Interviewer: Our target is a spermine/spermidine acetyltransferase from Bacillota: MVRLAEVTADNWYQVAKLKFADSQKGFVALNSFSLAQAHYMPHCMPLAVYDDDTLVGFCMYGLDPEDGQYWIMRLMVDEKFQSRGYGRKAMELVLGIIRKDACGHAVYLSSEPENAWGKALYESLGFIPDGRVIDGEIVYKLEY

The starting design is an antibody Fv, numbered sequentially along each chain: VH: QVQLQESGPGLVKPSETLSLTCTVSGFPVLFYKLHWVRQAPGKGLEWLGVIYYQGKTEYNTPFTSRLTISVDTSKNQFSLKLSSVTAADTAVYYCARRNPGGDTHWGQGTLVTVSS VL: EIVLTQSPDFQSVTPKEKVTITCRASQSIKKALHWYQQKPDQSPKLLIKHASTLASGIPSRFSGSGSGTDFTLTINSLEAEDAATYYCQQSVGLQWTFGQGTKLEIK

Here is the predicted structure of the unmutated complex.
Amino acid sequence: MVRLAEVTADNWYQVAKLKFADSQKGFVALNSFSLAQAHYMPHCMPLAVYDDDTLVGFCMYGLDPEDGQYWIMRLMVDEKFQSRGYGRKAMELVLGIIRKDACGHAVYLSSEPENAWGKALYESLGFIPDGRVIDGEIVYKLEY
Amino acid sequence: QVQLQESGPGLVKPSETLSLTCTVSGFPVLFYKLHWVRQAPGKGLEWLGVIYYQGKTEYNTPFTSRLTISVDTSKNQFSLKLSSVTAADTAVYYCARRNPGGDTHWGQGTLVTVSS
Amino acid sequence: EIVLTQSPDFQSVTPKEKVTITCRASQSIKKALHWYQQKPDQSPKLLIKHASTLASGIPSRFSGSGSGTDFTLTINSLEAEDAATYYCQQSVGLQWTFGQGTKLEIK
Repeated sequence: MVRLAEVTADNWYQVAKLKFADSQKGFVALNSFSLAQAHYMPHCMPLAVYDDDTLVGFCMYGLDPEDGQYWIMRLMVDEKFQSRGYGRKAMELVLGIIRKDACGHAVYLSSEPENAWGKALYESLGFIPDGRVIDGEIVYKLEY
Repeated sequence: QVQLQESGPGLVKPSETLSLTCTVSGFPVLFYKLHWVRQAPGKGLEWLGVIYYQGKTEYNTPFTSRLTISVDTSKNQFSLKLSSVTAADTAVYYCARRNPGGDTHWGQGTLVTVSS
Repeated sequence: EIVLTQSPDFQSVTPKEKVTITCRASQSIKKALHWYQQKPDQSPKLLIKHASTLASGIPSRFSGSGSGTDFTLTINSLEAEDAATYYCQQSVGLQWTFGQGTKLEIK
């Protein structure tokens, strides 16, 4: 069963050691960088992705204090666990967390056009481009 | 509160290296895309380059051989070095932060004059 | 490279009149076009993002329109403090380009 868990003193190293698949390299920041970002930017919520007791991936989301919108900022699945639906399940769980906030009505993310893995996944979840392109990234929106 | 402030020598001799620092506050350096832009006296704005996530850089094509953008995380700063300057490099230099949603925060700018 | 061409280069205008500035891109940039105001000895100030979205704290007399290659900045009922140089800027890629600028003066 896929679940999200906090990143803690007990699992942070294993999360940092997760390896990007070739399809993700160059498009997603290292998990160690994202953990440092979350430490200093407390609206960023880093989460480990487990299948039962097996660590399979990492994601990060947050309510941006400057624009008041929810963003999904990071998503990766370890190279050993590709093509098993873990990315989709992790996104569904993150969306579930975000939807429980009564003030929200949309979730945003941005991605480079060359990130075919991300594009396929986000579109399959119902994200659509909202018309913005900023510094080479297409902004996607999911309304709920 | 997000703030950016440029600093460095106002005068640089021809053929030397122009070196500027942008000190940022209200956010850690490298967690946003950070740009350098310049404006020669009486001229328009010219983009120089960007540094972002994990120190990745991209430079405007005419400057790729002379320009280095770097970061010092211990001082929460990012910097510009432009080598082999001439009078054509005299400009006000700005640092700027671009948010994912499109908002942009600018420093106040600093004038650098290239003269003997 | 994406070239942005503004028109006019210069305009002298009467307060309370409507002002229109255009920006044309050499290729489609969709809505990745932003407008800045710059006063003498000041840094650029973001007015409009994504072609038509008003930036925070900007008066409603400013508006933007367009998509693709043709974009317009409009100032309805010009104020004296609007005397400045205006720049368009594209961000379709990591590299920015700017228009050459449009200087507005008050009669």

How does it sit?

Designer: All structures and binding effects here are computed, not measured. Heavy Phe31 lies against the target's helical Phe33, Gln37, Tyr40 and neighbouring Met41, while heavy Gln54 hydrogen-bonds to the backbone of target Leu30. Both chains surround the target loop from Arg132 to Glu137, especially Asp135. Heavy Arg97 forms a salt bridge with target Glu66.

Interviewer: Is a candidate with phenylalanine in place of heavy Gln54 worse at binding than the start?

Designer: Yes, it is predicted to be far worse. The ring still meets target Ala29, Leu30 and Phe33, but cannot make glutamine's hydrogen bond, which probably matters. Heavy Phe31 also loses target Tyr40, and light Val92 loses its backbone bond to target Gly136.

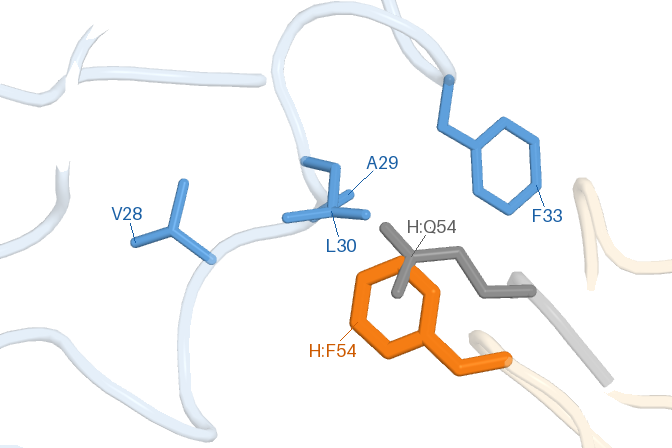
Phenylalanine (orange) in place of heavy Gln54 (gray), with target Ala29, Leu30 and Phe33 in blue. Here and below, any dashes link polar atoms that lie close in one sampled model; the text follows the consensus of the predictions, so the two can differ.

Interviewer: Would ordering tryptophan in place of heavy Leu30, leucine in place of heavy Gly101 and valine in place of light His50 give me a better binder?

Designer: No, the prediction is a much worse one. Originally, heavy Leu30 touches target Phe33, heavy Gly101 grazes target Trp71 and Arg132, and light His50 meets target Arg132 and Ile134. This candidate cannot be placed reliably, so contacts cannot explain the drop.

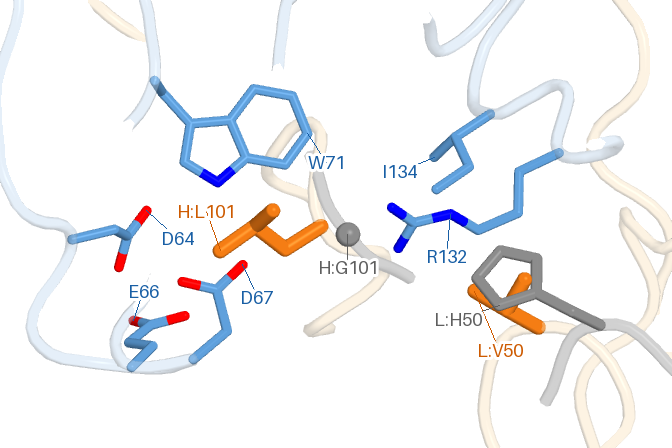
Leucine in place of heavy Gly101 and valine in place of light His50, with target Trp71, Arg132 and Ile134.

Interviewer: Explain what valine in place of heavy Gln54 does.

Designer: It severely impairs predicted binding. No dependable pose emerges, though a short, nonpolar side chain could not supply glutamine's hydrogen bond to target Leu30.

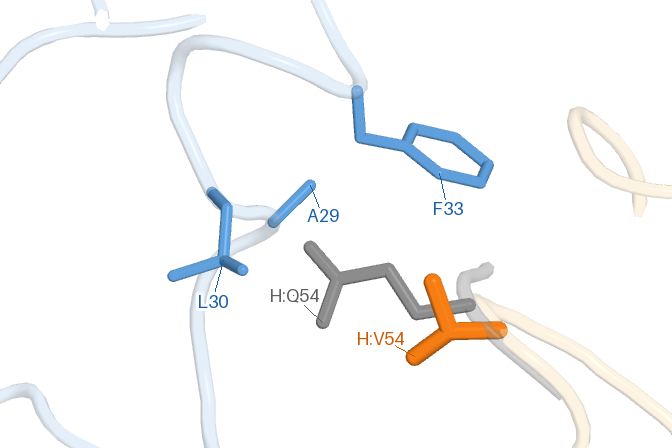
Valine in place of heavy Gln54, with target Ala29, Leu30 and Phe33.

Interviewer: Is binding worse with leucine in place of heavy Phe31, threonine in place of heavy Gln54 and glutamine in place of light Trp96?

Designer: Yes, it is modelled as worse, so the start remains the running best. Leucine gives up target Phe33 and Tyr40. Threonine loses the bond to target Leu30 and lies against Gly26 and Phe27 instead, while glutamine preserves a bond to target Asp135. Either heavy-chain loss could contribute.

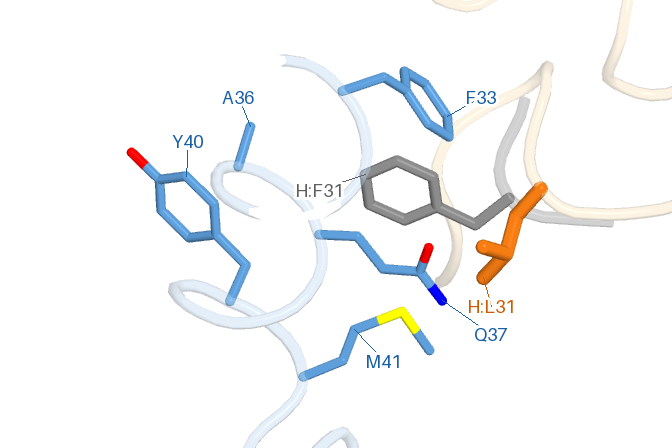
Leucine in place of heavy Phe31, with target Phe33, Gln37, Tyr40 and Met41.

Interviewer: Would I get a better binder with alanine in place of heavy Leu30, glutamate in place of heavy Gln54 and arginine in place of heavy Pro100?

Designer: Yes, a better one is predicted, and it becomes the running best. Alanine only brushes target Phe33, and glutamate keeps the bond to target Leu30. Arginine retains proline's contact with target Trp71 and reaches Met73, despite the like charge of nearby target Arg74. That reach may help, but no mutation can take individual credit.

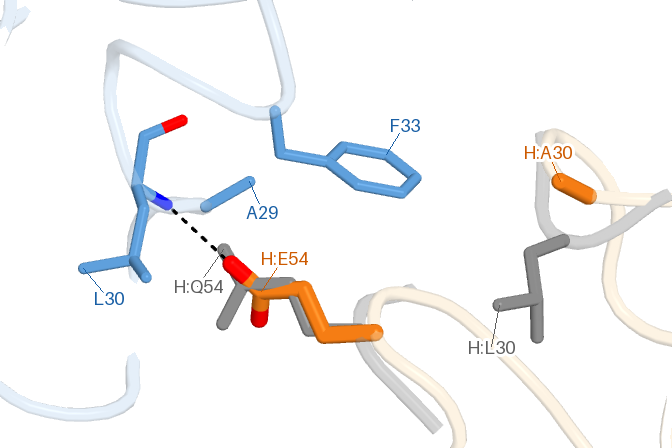
Glutamate in place of heavy Gln54 and alanine in place of heavy Leu30, with target Ala29, Leu30 and Phe33.

Interviewer: What happens with glutamine in place of both heavy Tyr53 and heavy His105, plus proline in place of light Ser91?

Designer: Computed binding falls sharply. Heavy position 53 still meets target Phe33, and heavy 105 loses only a faint touch on target Glu66. Proline, which lacks a backbone amide hydrogen, bonds to target Gly136 instead of Asp135. Heavy Glu54 also loses its bond to target Leu30. These disrupted bonds are plausible causes.

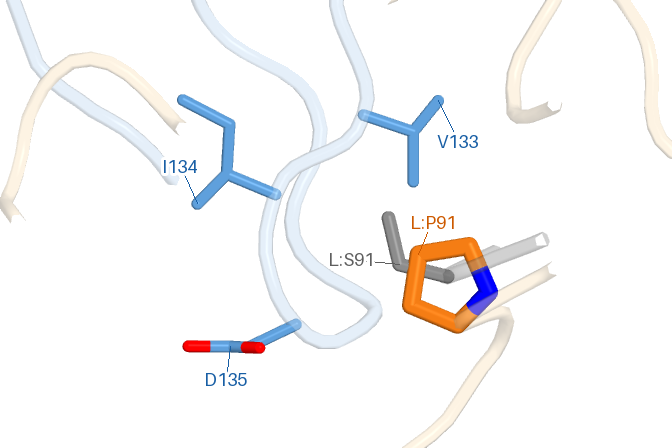
Proline in place of light Ser91, with target Val133, Ile134 and Asp135.

Interviewer: Is tyrosine in place of light Leu94 worse than the running best?

Designer: Yes, predicted binding is worse. Leucine rests against target Asp135, whereas tyrosine only skims it and Glu137. The rigid ring seems to fit this loop less well.

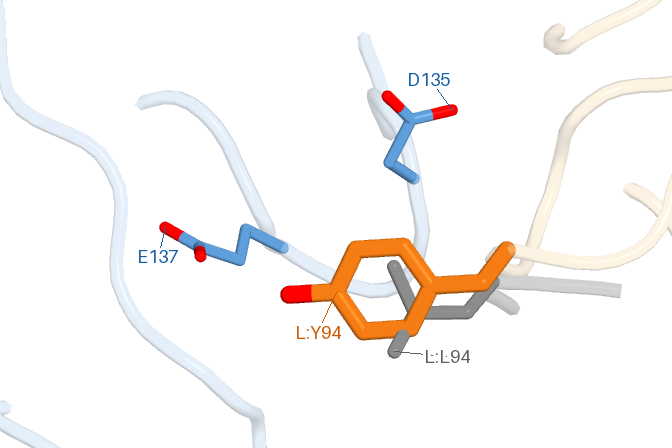
Tyrosine in place of light Leu94, with target Asp135 and Glu137.

Interviewer: Would valine in place of heavy Phe31, leucine in place of heavy Arg100 and alanine in place of heavy Gly101 give me a better binder?

Designer: No, a worse one is expected. Valine loses target Phe33, Ala36 and Tyr40, and leucine keeps target Trp71 but loses Met73. Alanine gains target Asp67, apparently too little to compensate.

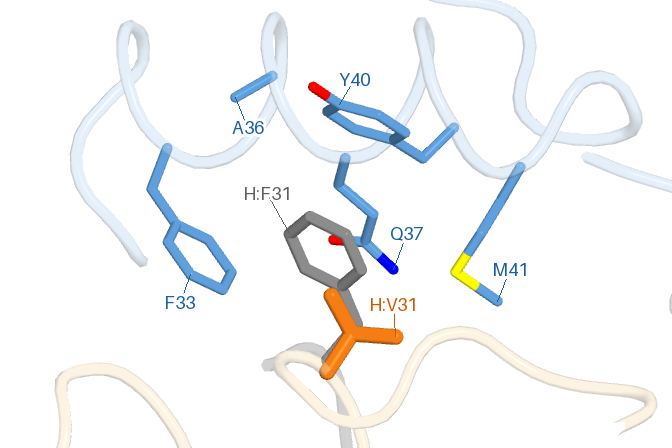
Valine in place of heavy Phe31, with target Phe33, Ala36, Gln37, Tyr40 and Met41.

Interviewer: Explain the effect of tryptophan in place of heavy Arg100.

Designer: It impairs modelled binding. Tryptophan removes the like-charge pairing with target Arg74 and keeps Met73, but loses Trp71. Elsewhere, heavy Glu54's hydrogen bond and light-chain contacts with target Val133 and Ile134 disappear, suggesting the bulky ring unsettles the wider fit.

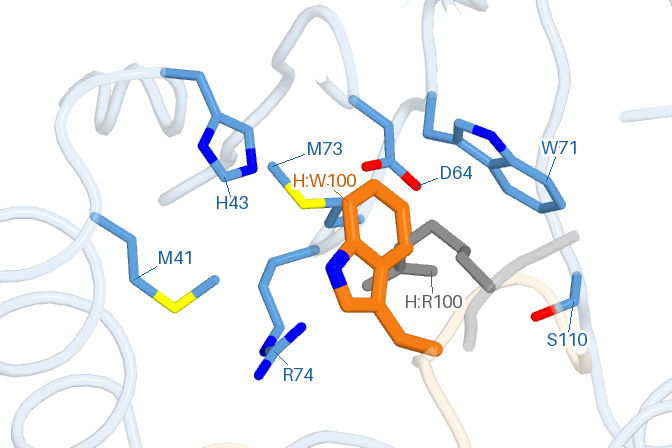
Tryptophan in place of heavy Arg100, with target Trp71, Met73 and Arg74.

Interviewer: Is the candidate with tyrosine in place of light Val92 worse at binding?

Designer: No, it is predicted to be better, and the mutation is carried forward. Both residues touch target Val133 and share a backbone hydrogen bond with target Gly136, so the contacts leave the gain unexplained.

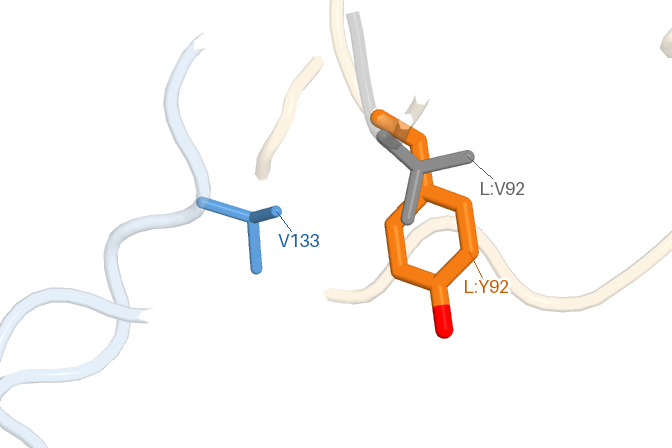
Tyrosine in place of light Val92, with target Val133.

Interviewer: Would ordering methionine in place of heavy Arg98 improve on what I have now?

Designer: Yes, computed binding improves, making this the running best. Methionine stays against target Ile134 but gives up the salt bridge to Asp135. Heavy Arg100 gains a backbone hydrogen bond to target Arg132, while heavy Tyr32 and Asn99 lose bonds to target Glu66. A nonpolar neighbour may suit that isoleucine, and burying a charge can cost more than a salt bridge repays.

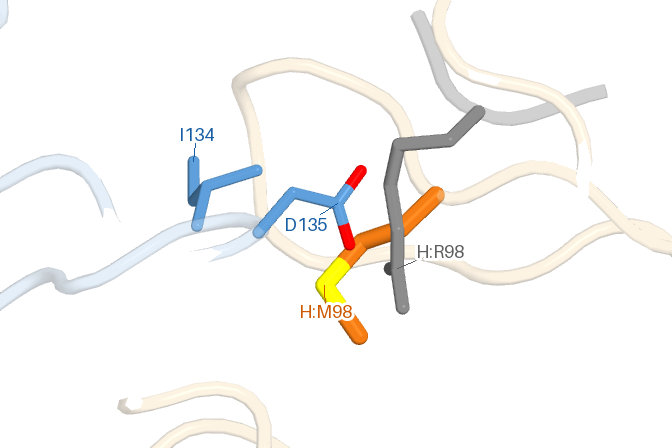
Methionine in place of heavy Arg98, with target Ile134 and Asp135.

Interviewer: What do valine in place of heavy Tyr52, proline in place of heavy Tyr53 and leucine in place of heavy Gly101 do?

Designer: They enhance predicted binding, and all are kept. Heavy position 52 has no lasting target contact either way, and proline retains target Phe33 but drops Ala29. Leucine settles against target Asp67, whereas glycine only grazes Arg132 and Ile134. That may help, but the same leucine appears in an earlier, much poorer combination, so its own effect is unclear.

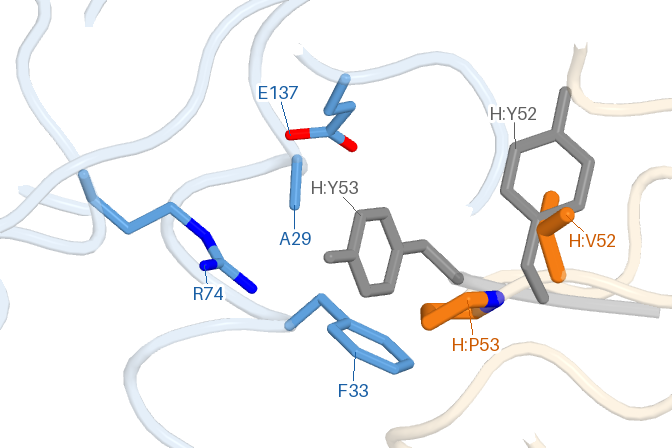
Proline in place of heavy Tyr53 and valine in place of heavy Tyr52, with target Ala29, Phe33, Arg74 and Glu137.

Interviewer: Is binding worse with tyrosine in place of heavy Gly102, leucine in place of light Lys30 and aspartate in place of light Ser91?

Designer: Yes, far worse in the prediction. Tyrosine makes fuller contact with target Ile134, but heavy Met98 loses it. Light position 30 stays peripheral. Aspartate loses serine's bond to target Val133 and brings a negative charge beside target Asp135. Repulsion is plausible, though not isolated here.

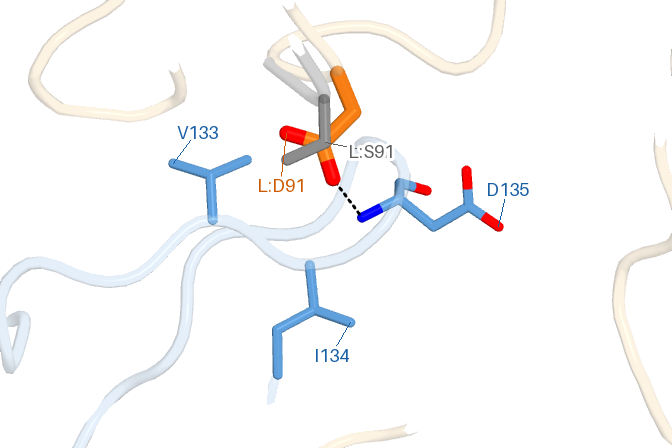
Aspartate in place of light Ser91, with target Val133, Ile134 and Asp135.

Interviewer: Explain what glutamine in place of heavy Phe31 does.

Designer: It greatly weakens predicted binding. Glutamine keeps target Met41 but loses Phe33, Gln37 and Tyr40, and heavy Glu54's bond to target Leu30 goes too. Together with the leucine and valine candidates, this suggests the helix needs a broad aromatic partner.

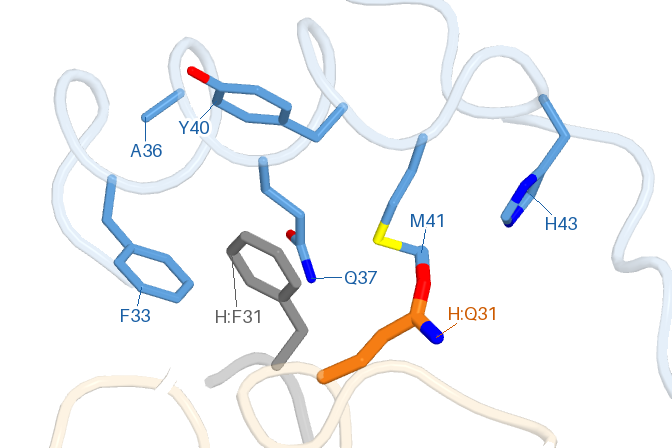
Glutamine in place of heavy Phe31, with target Phe33, Gln37, Tyr40 and Met41.

Interviewer: Which design is best overall?

Designer: The one carrying heavy Ala30, Val52, Pro53, Glu54, Met98, Arg100 and Leu101 with light Tyr92. Its interface is confidently modelled, and it is predicted to bind far better than the start: VH: QVQLQESGPGLVKPSETLSLTCTVSGFPVAFYKLHWVRQAPGKGLEWLGVIVPEGKTEYNTPFTSRLTISVDTSKNQFSLKLSSVTAADTAVYYCARMNRLGDTHWGQGTLVTVSS VL: EIVLTQSPDFQSVTPKEKVTITCRASQSIKKALHWYQQKPDQSPKLLIKHASTLASGIPSRFSGSGSGTDFTLTINSLEAEDAATYYCQQSYGLQWTFGQGTKLEIK

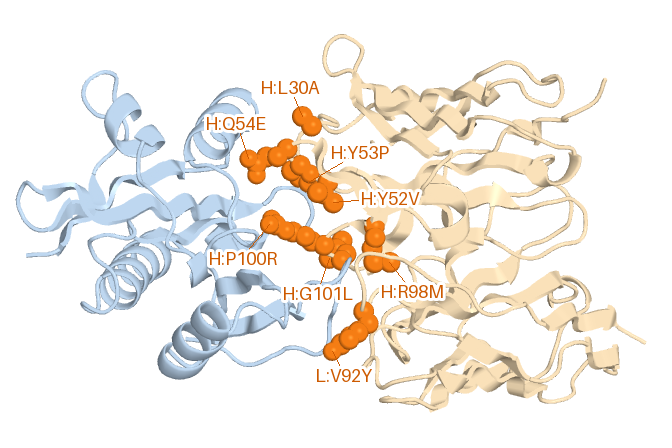
The final complex, with the target pale blue, the binder pale orange and side chains that differ from the start as orange spheres.

Interviewer: What does this target want from a binder?

Designer: The predictions favor phenylalanine at heavy 31 against the target helix, and glutamine or glutamate at heavy 54 to reach the backbone of target Leu30. They prefer methionine at heavy 98 beside target Ile134, and flexible arginine at heavy 100, which ends up against target Trp71 and salt-bridged to Asp64.

Around target Asp135, the favored design keeps heavy Lys33 and His35 and light Ser91, Leu94 and Trp96, with light Tyr92 beside target Val133. The predictions discourage smaller side chains at heavy 31, nonpolar ones at heavy 54, and bulky rings at heavy 100 or light 94. Proline and aspartate at light 91 also look unfavorable, though both appear only alongside other mutations.